The surface this binder covers on its target, a DUF892 family protein from Alphaproteobacteria, is mostly helical, with a stretch of loop alongside and many charged or polar side chains. The 87-residue minibinder meets it with four strands and their adjoining loops. All structures here are computed, and each mutation's effect is inferred from the predicted interface rather than measured.

Target sequence: MAKDTLRDLYIEQVQDMHSACIQSHGMTRRLADAATAQDLKAALIDGVKGIERGRDTMDQLARAQGADATGEHCKGMEGLVAEAQDDVFNTEFHDDDVRDAAIIAQYQRMAHYAISGYGTIRAFAERLGLEAERDAAQECLDKSYDGDKRFTEIAQRHVNRDAA

Starting binder: MTIKELKEKIEELAEKYKNDAKKLVEELKKIDSGGKIGVKSANYDGRHNTAFVMYKVTKSEDTGEKYRVLLWLYADGESDVHVFRVR

The two are predicted to dock like this:
């Protein structure tokens, strides 16, 4: 696509992030099924719901610009999903706690991709004077930070448990 | 095969094999249509009955466009099929 304006770039980023949400949604559901620790499994299920809300927000932002949310495929998240597949499902684990650690690592990489994407979209919306859209992207960003913090705490609990 | 026909075929197989991720992936791999539609990745977890298949469509018969088509199968037998245009 020719990118003649900041609005064109903004729309592309919204479409890209919509695709990223769809892909991370599917992988996070699979990670939730594979997780052993109940606190991790519950956090992943809540993560799925958070991704669904972000997906719906990106759909709304695209529609506000008259664009089809499915107009881009996110190659960045495609790569992250492939890595999660390899490191969690295509790797042999003899210890459920180690597989859970791999799951946390892969989820957090996908979550930080979303943090970057929402931050970019927020910044572009602000420069374009799209105040309602900026605020919607900010909410997605804030929720993503909250979710990531929860996973860091879970990882720390698992380390402390093993150290005891 | 059109994008609509591909999506419908995937959905039919996902329903038929919703409790057998291995068999679903085996059948989905058969949808390779002469270089226009190819499986980019195909993965399953038989322990949890989950699967993920991604198709690369290099030139659809109906639009001439490129696509990614994704299939997810989940532990409860639910599935999602998504179509994205590739620019």

At the start, binder W72 and Y74 lie against the target helix around G26, while binder K40 and R68 form salt bridges with target E78. The binder's fourth strand runs along the target loop from T70 to H73, making backbone hydrogen bonds to it. Mutations always refer to the binder, and each step is built on and compared with the running best.

Step 1, F84E, gives a large predicted gain. The phenylalanine on the fourth strand rests against target S19, I22, T70 and H73, whereas the glutamate keeps contact with S19 and H73 and hydrogen bonds to both. The benefit could come from those bonds or from taking a bulky ring out of a mostly polar site. This becomes the running best.

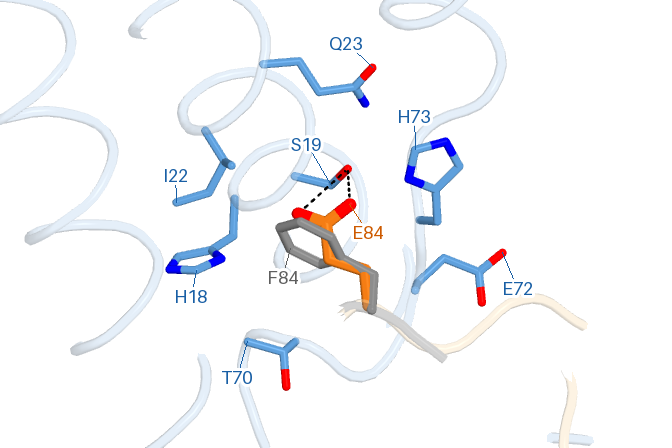
F84E near target S19, I22, T70 and H73, with the old side chain gray, the new one orange and target residues blue. Here and below, any dashes link polar atoms that lie close in one sampled model; the text follows the consensus of the predictions, so the two can differ.

Step 2 is R87K, and computed binding stays about the same. In this terminal loop position, either side chain forms salt bridges with target E12 and E72 and sits near the like charge of target K3. Lysine adds some packing against E72, to little effect, so the arginine stays.

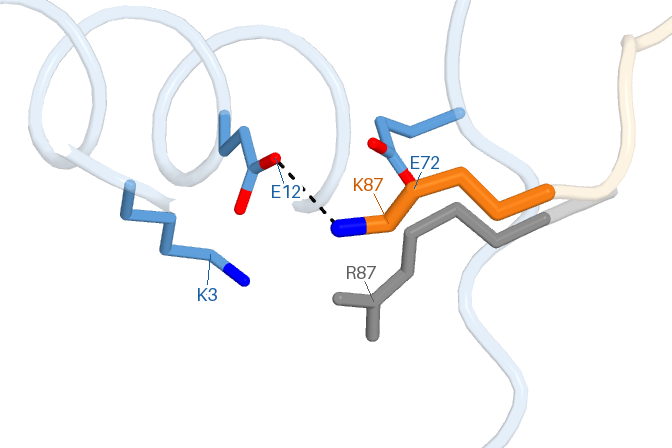
R87K with target K3, E12 and E72.

Step 3, K40N+N43T+W72F+E84S, is expected to leave affinity roughly unchanged. Binder position 40 loses its salt bridge, the smaller ring at 72 keeps target G26, M27 and R30 but not Q23, and serine 84 bonds only to target H73. Meanwhile, threonine 43 adds a hydrogen bond to target R30. Gains and losses may cancel, and none of the four is kept.

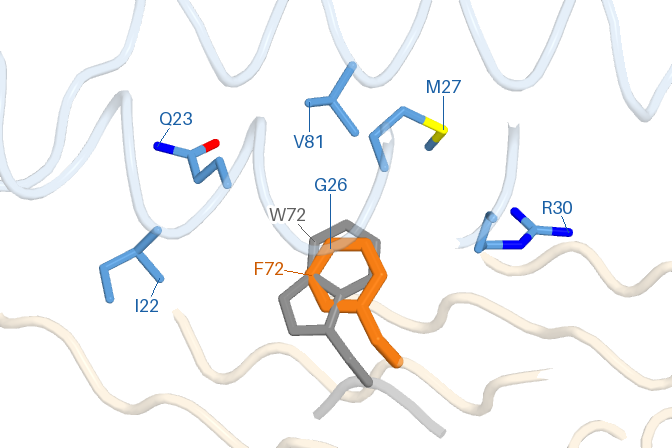
W72F with target Q23, G26, M27 and R30.

Step 4, Y74E, is strongly disfavored by the calculation. The tyrosine on the third strand covers target G26 and R29. Glutamate makes a salt bridge with R29 but leaves G26, and binder D76 loses its own bridge to that arginine. Glycine leaves a flat spot on a helix, and covering it with a ring is probably worth more than an exposed ion pair.

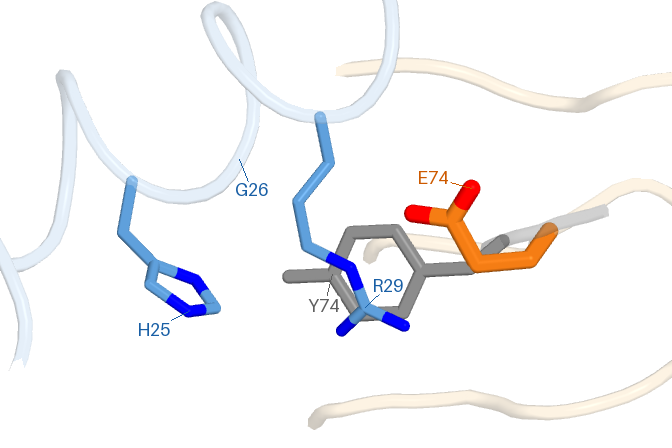
Y74E beside target H25, G26 and R29.

With step 5, N43L+M54L+Y74R+E78D, computed binding goes down sharply. The variant cannot be placed reliably on the target, so its contacts are unknown. Leucine 43 cannot keep the side-chain hydrogen bond to target Q85, and arginine 74 would bring positive charge toward target R29, but neither can be singled out.

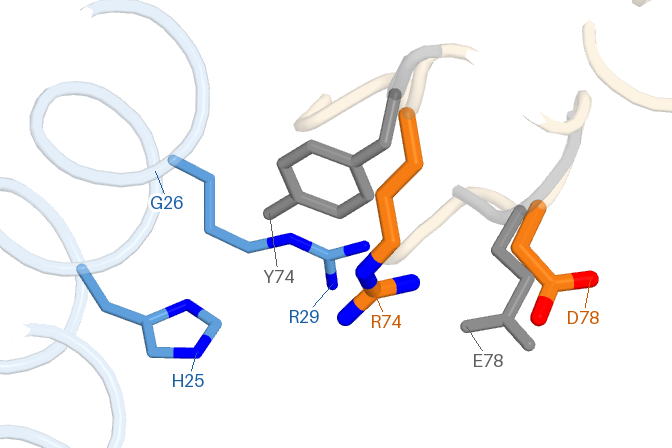
Binder Y74R+E78D laid onto the earlier design's pose, near target H25, G26 and R29.

Step 6, Y74Q, is expected to be a much weaker binder. Glutamine still touches target R29 but not G26, and binder F52 loses contact with target R30. Since a neutral replacement fares poorly too, the missing ring looks like a better explanation for step 4 than the added charge.

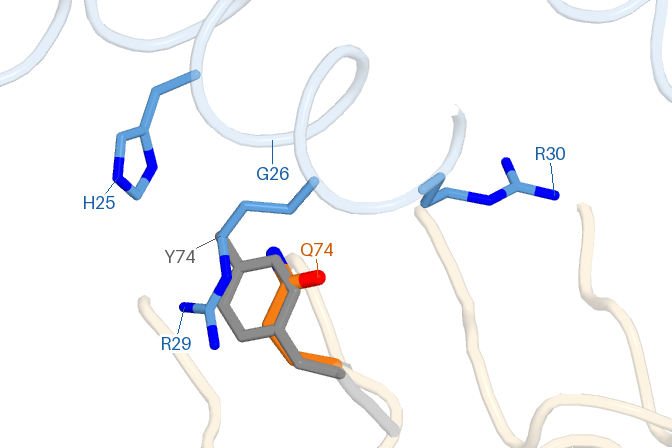
Y74Q with target G26, R29 and R30.

Step 7, E84M, brings no appreciable predicted change. Methionine lies against target S19, Q23 and H73 without the glutamate's hydrogen bonds. Together with the serine in step 3, this suggests that step 1 owes more to removing phenylalanine than to those particular bonds. The running best keeps E84.

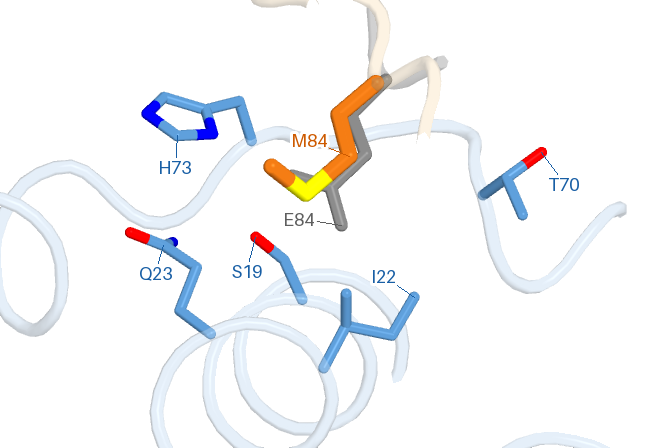
E84M among target S19, Q23 and H73.

Step 8, W72T, is expected to reduce affinity greatly. From the third strand, tryptophan spans target Q23, G26, M27 and R30, while threonine makes no lasting contact. The hydrogen bond from binder T50 to target R30 also disappears. Phenylalanine is tolerated here in step 3, so the site seems to need a broad aromatic face.

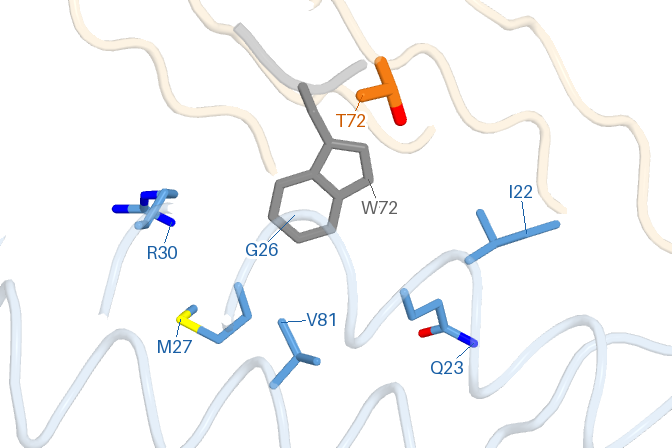
W72T facing target Q23, G26, M27 and R30.

Step 9, N43D+H48N+T50N+Y55F, is favored by the calculation. Aspartate 43 trades a hydrogen bond to target Q85 for a salt bridge with target R30. Asparagine 50 bonds to both target R30 and D33, where threonine bonds only to R30. Asparagine 48 stays against D33 without the histidine's bond to its backbone, and position 55 has no persistent target contact either way. The polar network around R30 plausibly helps, though no mutation is isolated. All four enter the running best.

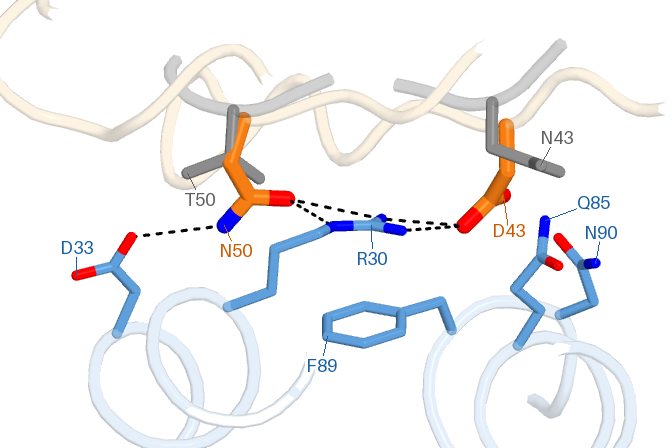
N43D+T50N with target R30, D33 and Q85.

Step 10, R68Y+L70M+E84D+R85K, is a predicted loss. Tyrosine 68 stays on target H73 but gives up the salt bridge with target E78, and lysine 85 keeps the backbone pairing with target T70 but not H73. Methionine 70 gains packing on target Q23 and H73, and aspartate 84 preserves both hydrogen bonds, which apparently does not compensate.

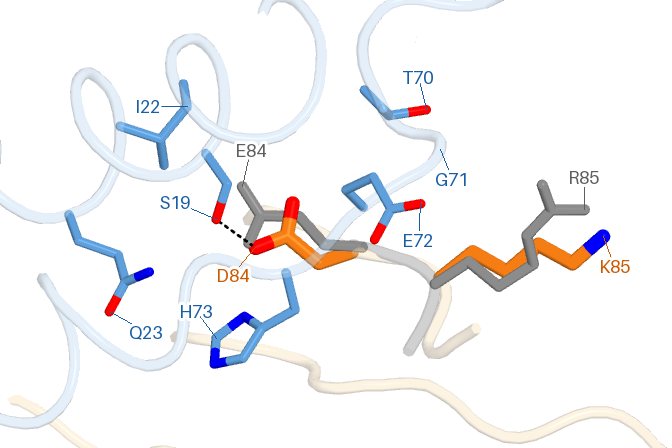
E84D+R85K near target S19 and the loop from T70 to H73.

In step 11, K40L+S41H+R68E+R85K sends computed binding far down. Both salt bridges to target E78 vanish, and histidine 41 offers a hydrogen bond and some packing in their place. Position 85 now pairs with the backbone of target G71 instead of T70 and H73. Removing two positive partners of an acidic residue while adding a negative charge nearby is a likely contributor.

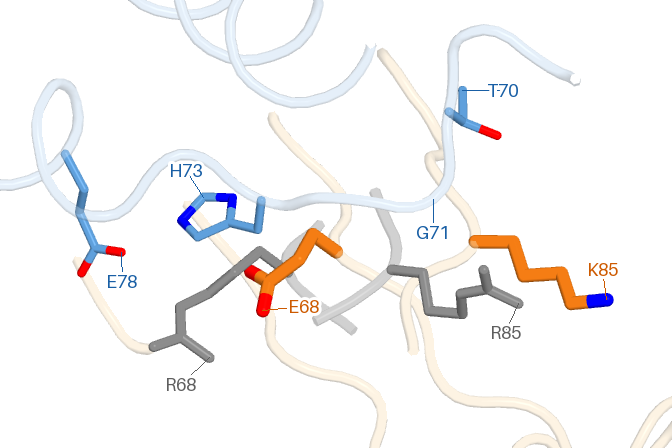
R68E+R85K with target T70, G71, H73 and E78.

Step 12, N48R+D76E+E78D+R85E, produces a large predicted loss. Binder E76 and D78 each gain a salt bridge with target R29, and glutamate 85 retains the backbone pairing. However, arginine 48 leaves target D33 and sits near the like charge of target R99, and packing on target V81 and F89 is lost. Extra salt bridges evidently do not guarantee a better prediction.

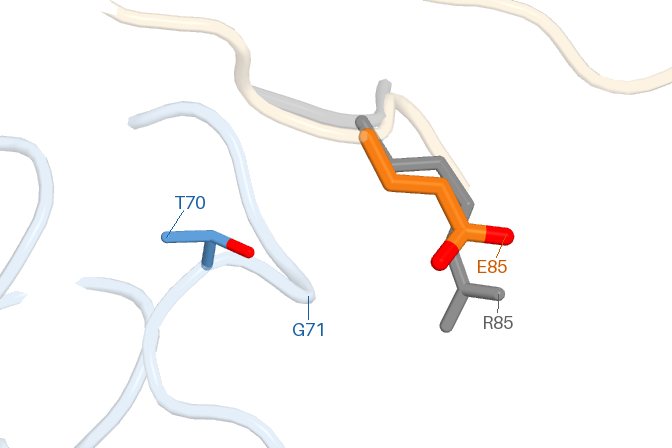
R85E beside target T70 and G71.

Step 13, D45W, is expected to be a weaker binder. On the first strand, tryptophan keeps the aspartate's contact with target F89 and also reaches target A34, but binder N50 loses its hydrogen bond to target D33. The added bulk may disturb the neighboring polar network.

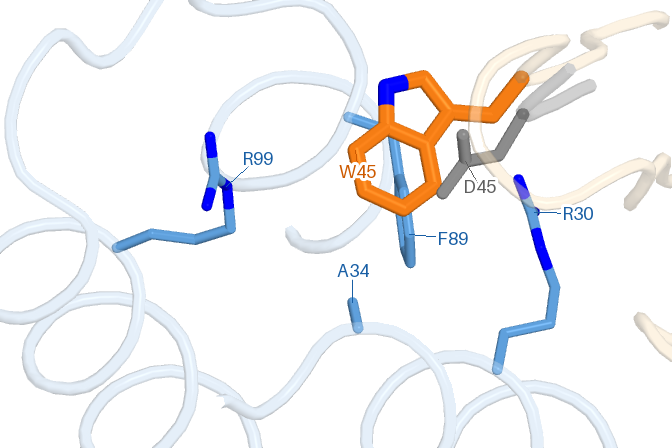
D45W with target R30, A34, F89 and R99.

For step 14, L70E, computed binding drops steeply, and no reliable bound arrangement emerges. The leucine on the third strand only grazes target I22 and Q23, so its contacts alone do not explain the size of the effect. Perhaps a carboxylate here would be shielded from water without finding a charged partner.

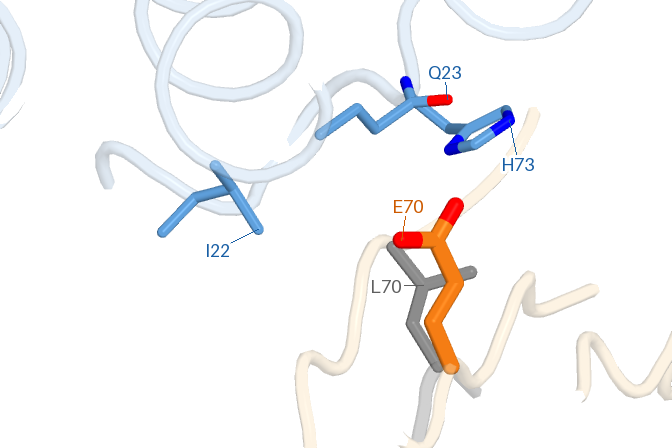
L70E superimposed on the earlier design's pose, with target I22, Q23 and H73.

Step 15, L70M+E84D+R85K+R87K, is heavily disfavored by the calculation. The original residues at 84, 85 and 87 all engage the target loop, but the variant's placement is too uncertain to read new contacts. Three of these mutations also appear in step 10. Individually conservative substitutions can be costly together, although the cause here is unresolved.

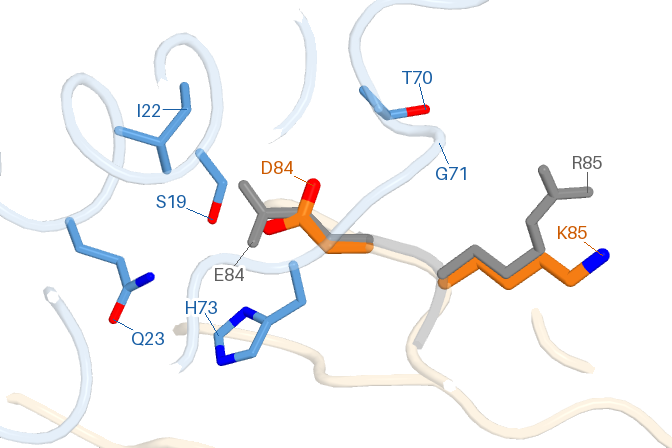
E84D+R85K laid onto the earlier design's pose, near target S19, T70, G71 and H73.

Step 16 applies Y74E to the current running best, and it is expected to reduce affinity markedly. As in step 4, glutamate pairs with target R29 and uncovers G26. Binder D45 and F52 also lose their packing on target F89 and V81, respectively. The mutations from step 9 do not appear to make the tyrosine dispensable.

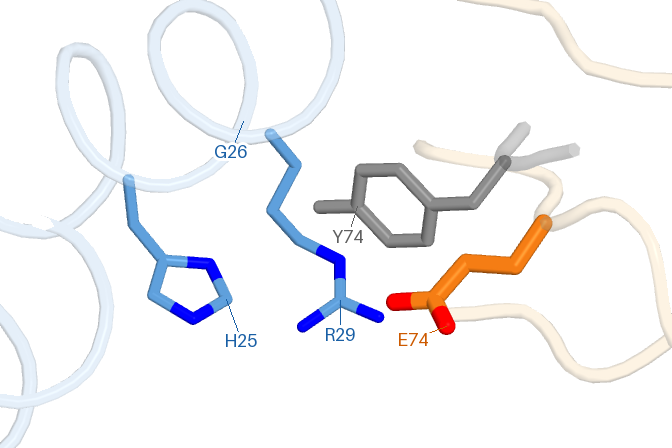
Y74E with target H25, G26 and R29.

Step 17, A51L, lowers computed binding. The alanine on the second strand hardly reaches target R30, and leucine finds no stable target contact. Yet binder D43 loses its salt bridge with target R30, and binder N50 its hydrogen bond to target D33. That points to an indirect effect, possibly a shift of the strand to accommodate the larger side chain.

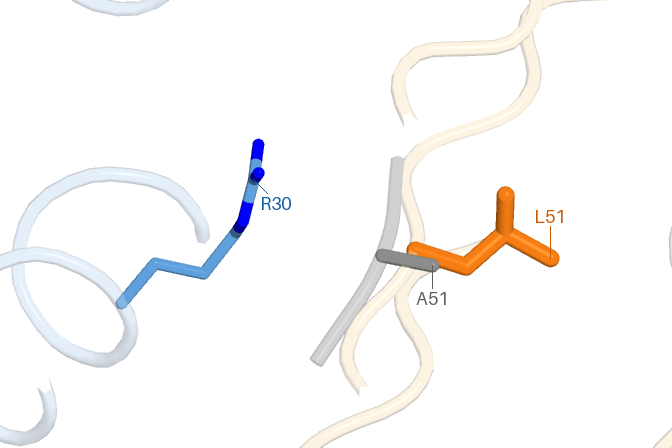
A51L and target R30.

Step 18, R68L+Y74M+A75G+V83E, is expected to be a far weaker binder. Leucine 68 cannot form the salt bridge with target E78, methionine 74 touches target R29 but not G26, and binder R85 loses its backbone bond to target H73. Glycine 75 gains a backbone hydrogen bond to target D33, while position 83 stays marginal. The lost contacts echo earlier steps, but their shares cannot be separated.

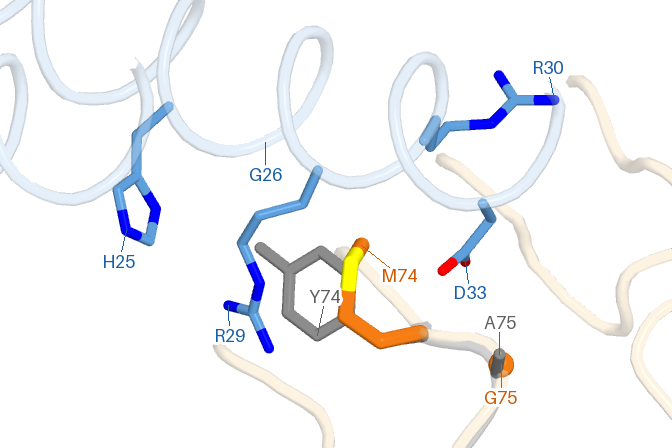
Y74M+A75G near target G26, R29, R30 and D33.

The overall best is the design from step 9, carrying N43D+H48N+T50N+Y55F+F84E. It has a confidently predicted interface and is expected to be a much stronger binder than the start.

Final sequence: MTIKELKEKIEELAEKYKNDAKKLVEELKKIDSGGKIGVKSADYDGRNNNAFVMFKVTKSEDTGEKYRVLLWLYADGESDVHVERVR

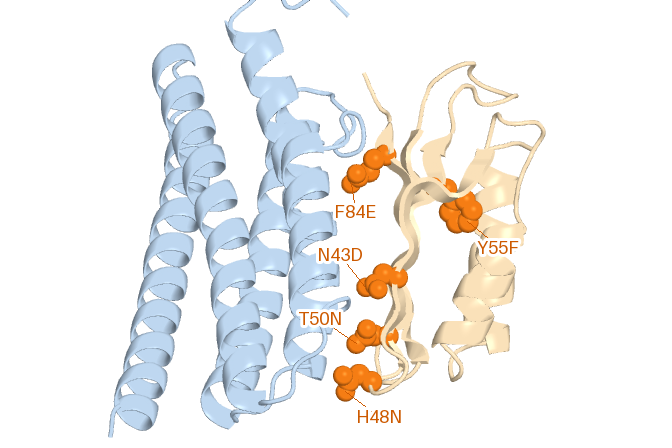
The final complex, with the target pale blue, the binder pale orange and side chains that differ from the start as orange spheres.

For this target, the predictions favor aromatic side chains at binder positions 72 and 74, covering the helix around target G26. Tryptophan suits 72, with phenylalanine tolerated in one combination, and no replacement tried matches tyrosine at 74. Around target R30 and D33 they favor compact polar residues, namely binder D43, N48 and N50, though the evidence is for the group. Target E78 is best met with positive charge: every variant that replaces binder R68 is disfavored, always alongside other mutations, whereas binder K40 is lost once without a net cost.

Along the target loop, the favored designs keep the backbone pairing of binder R85, a basic residue at 87, and glutamate at 84, where methionine does about as well. The calculations argue against phenylalanine at binder position 84, a small residue at 72, negative charge at 70, and extra bulk at 45 or 51. They also argue against giving up the ring over target G26 for a salt bridge with target R29.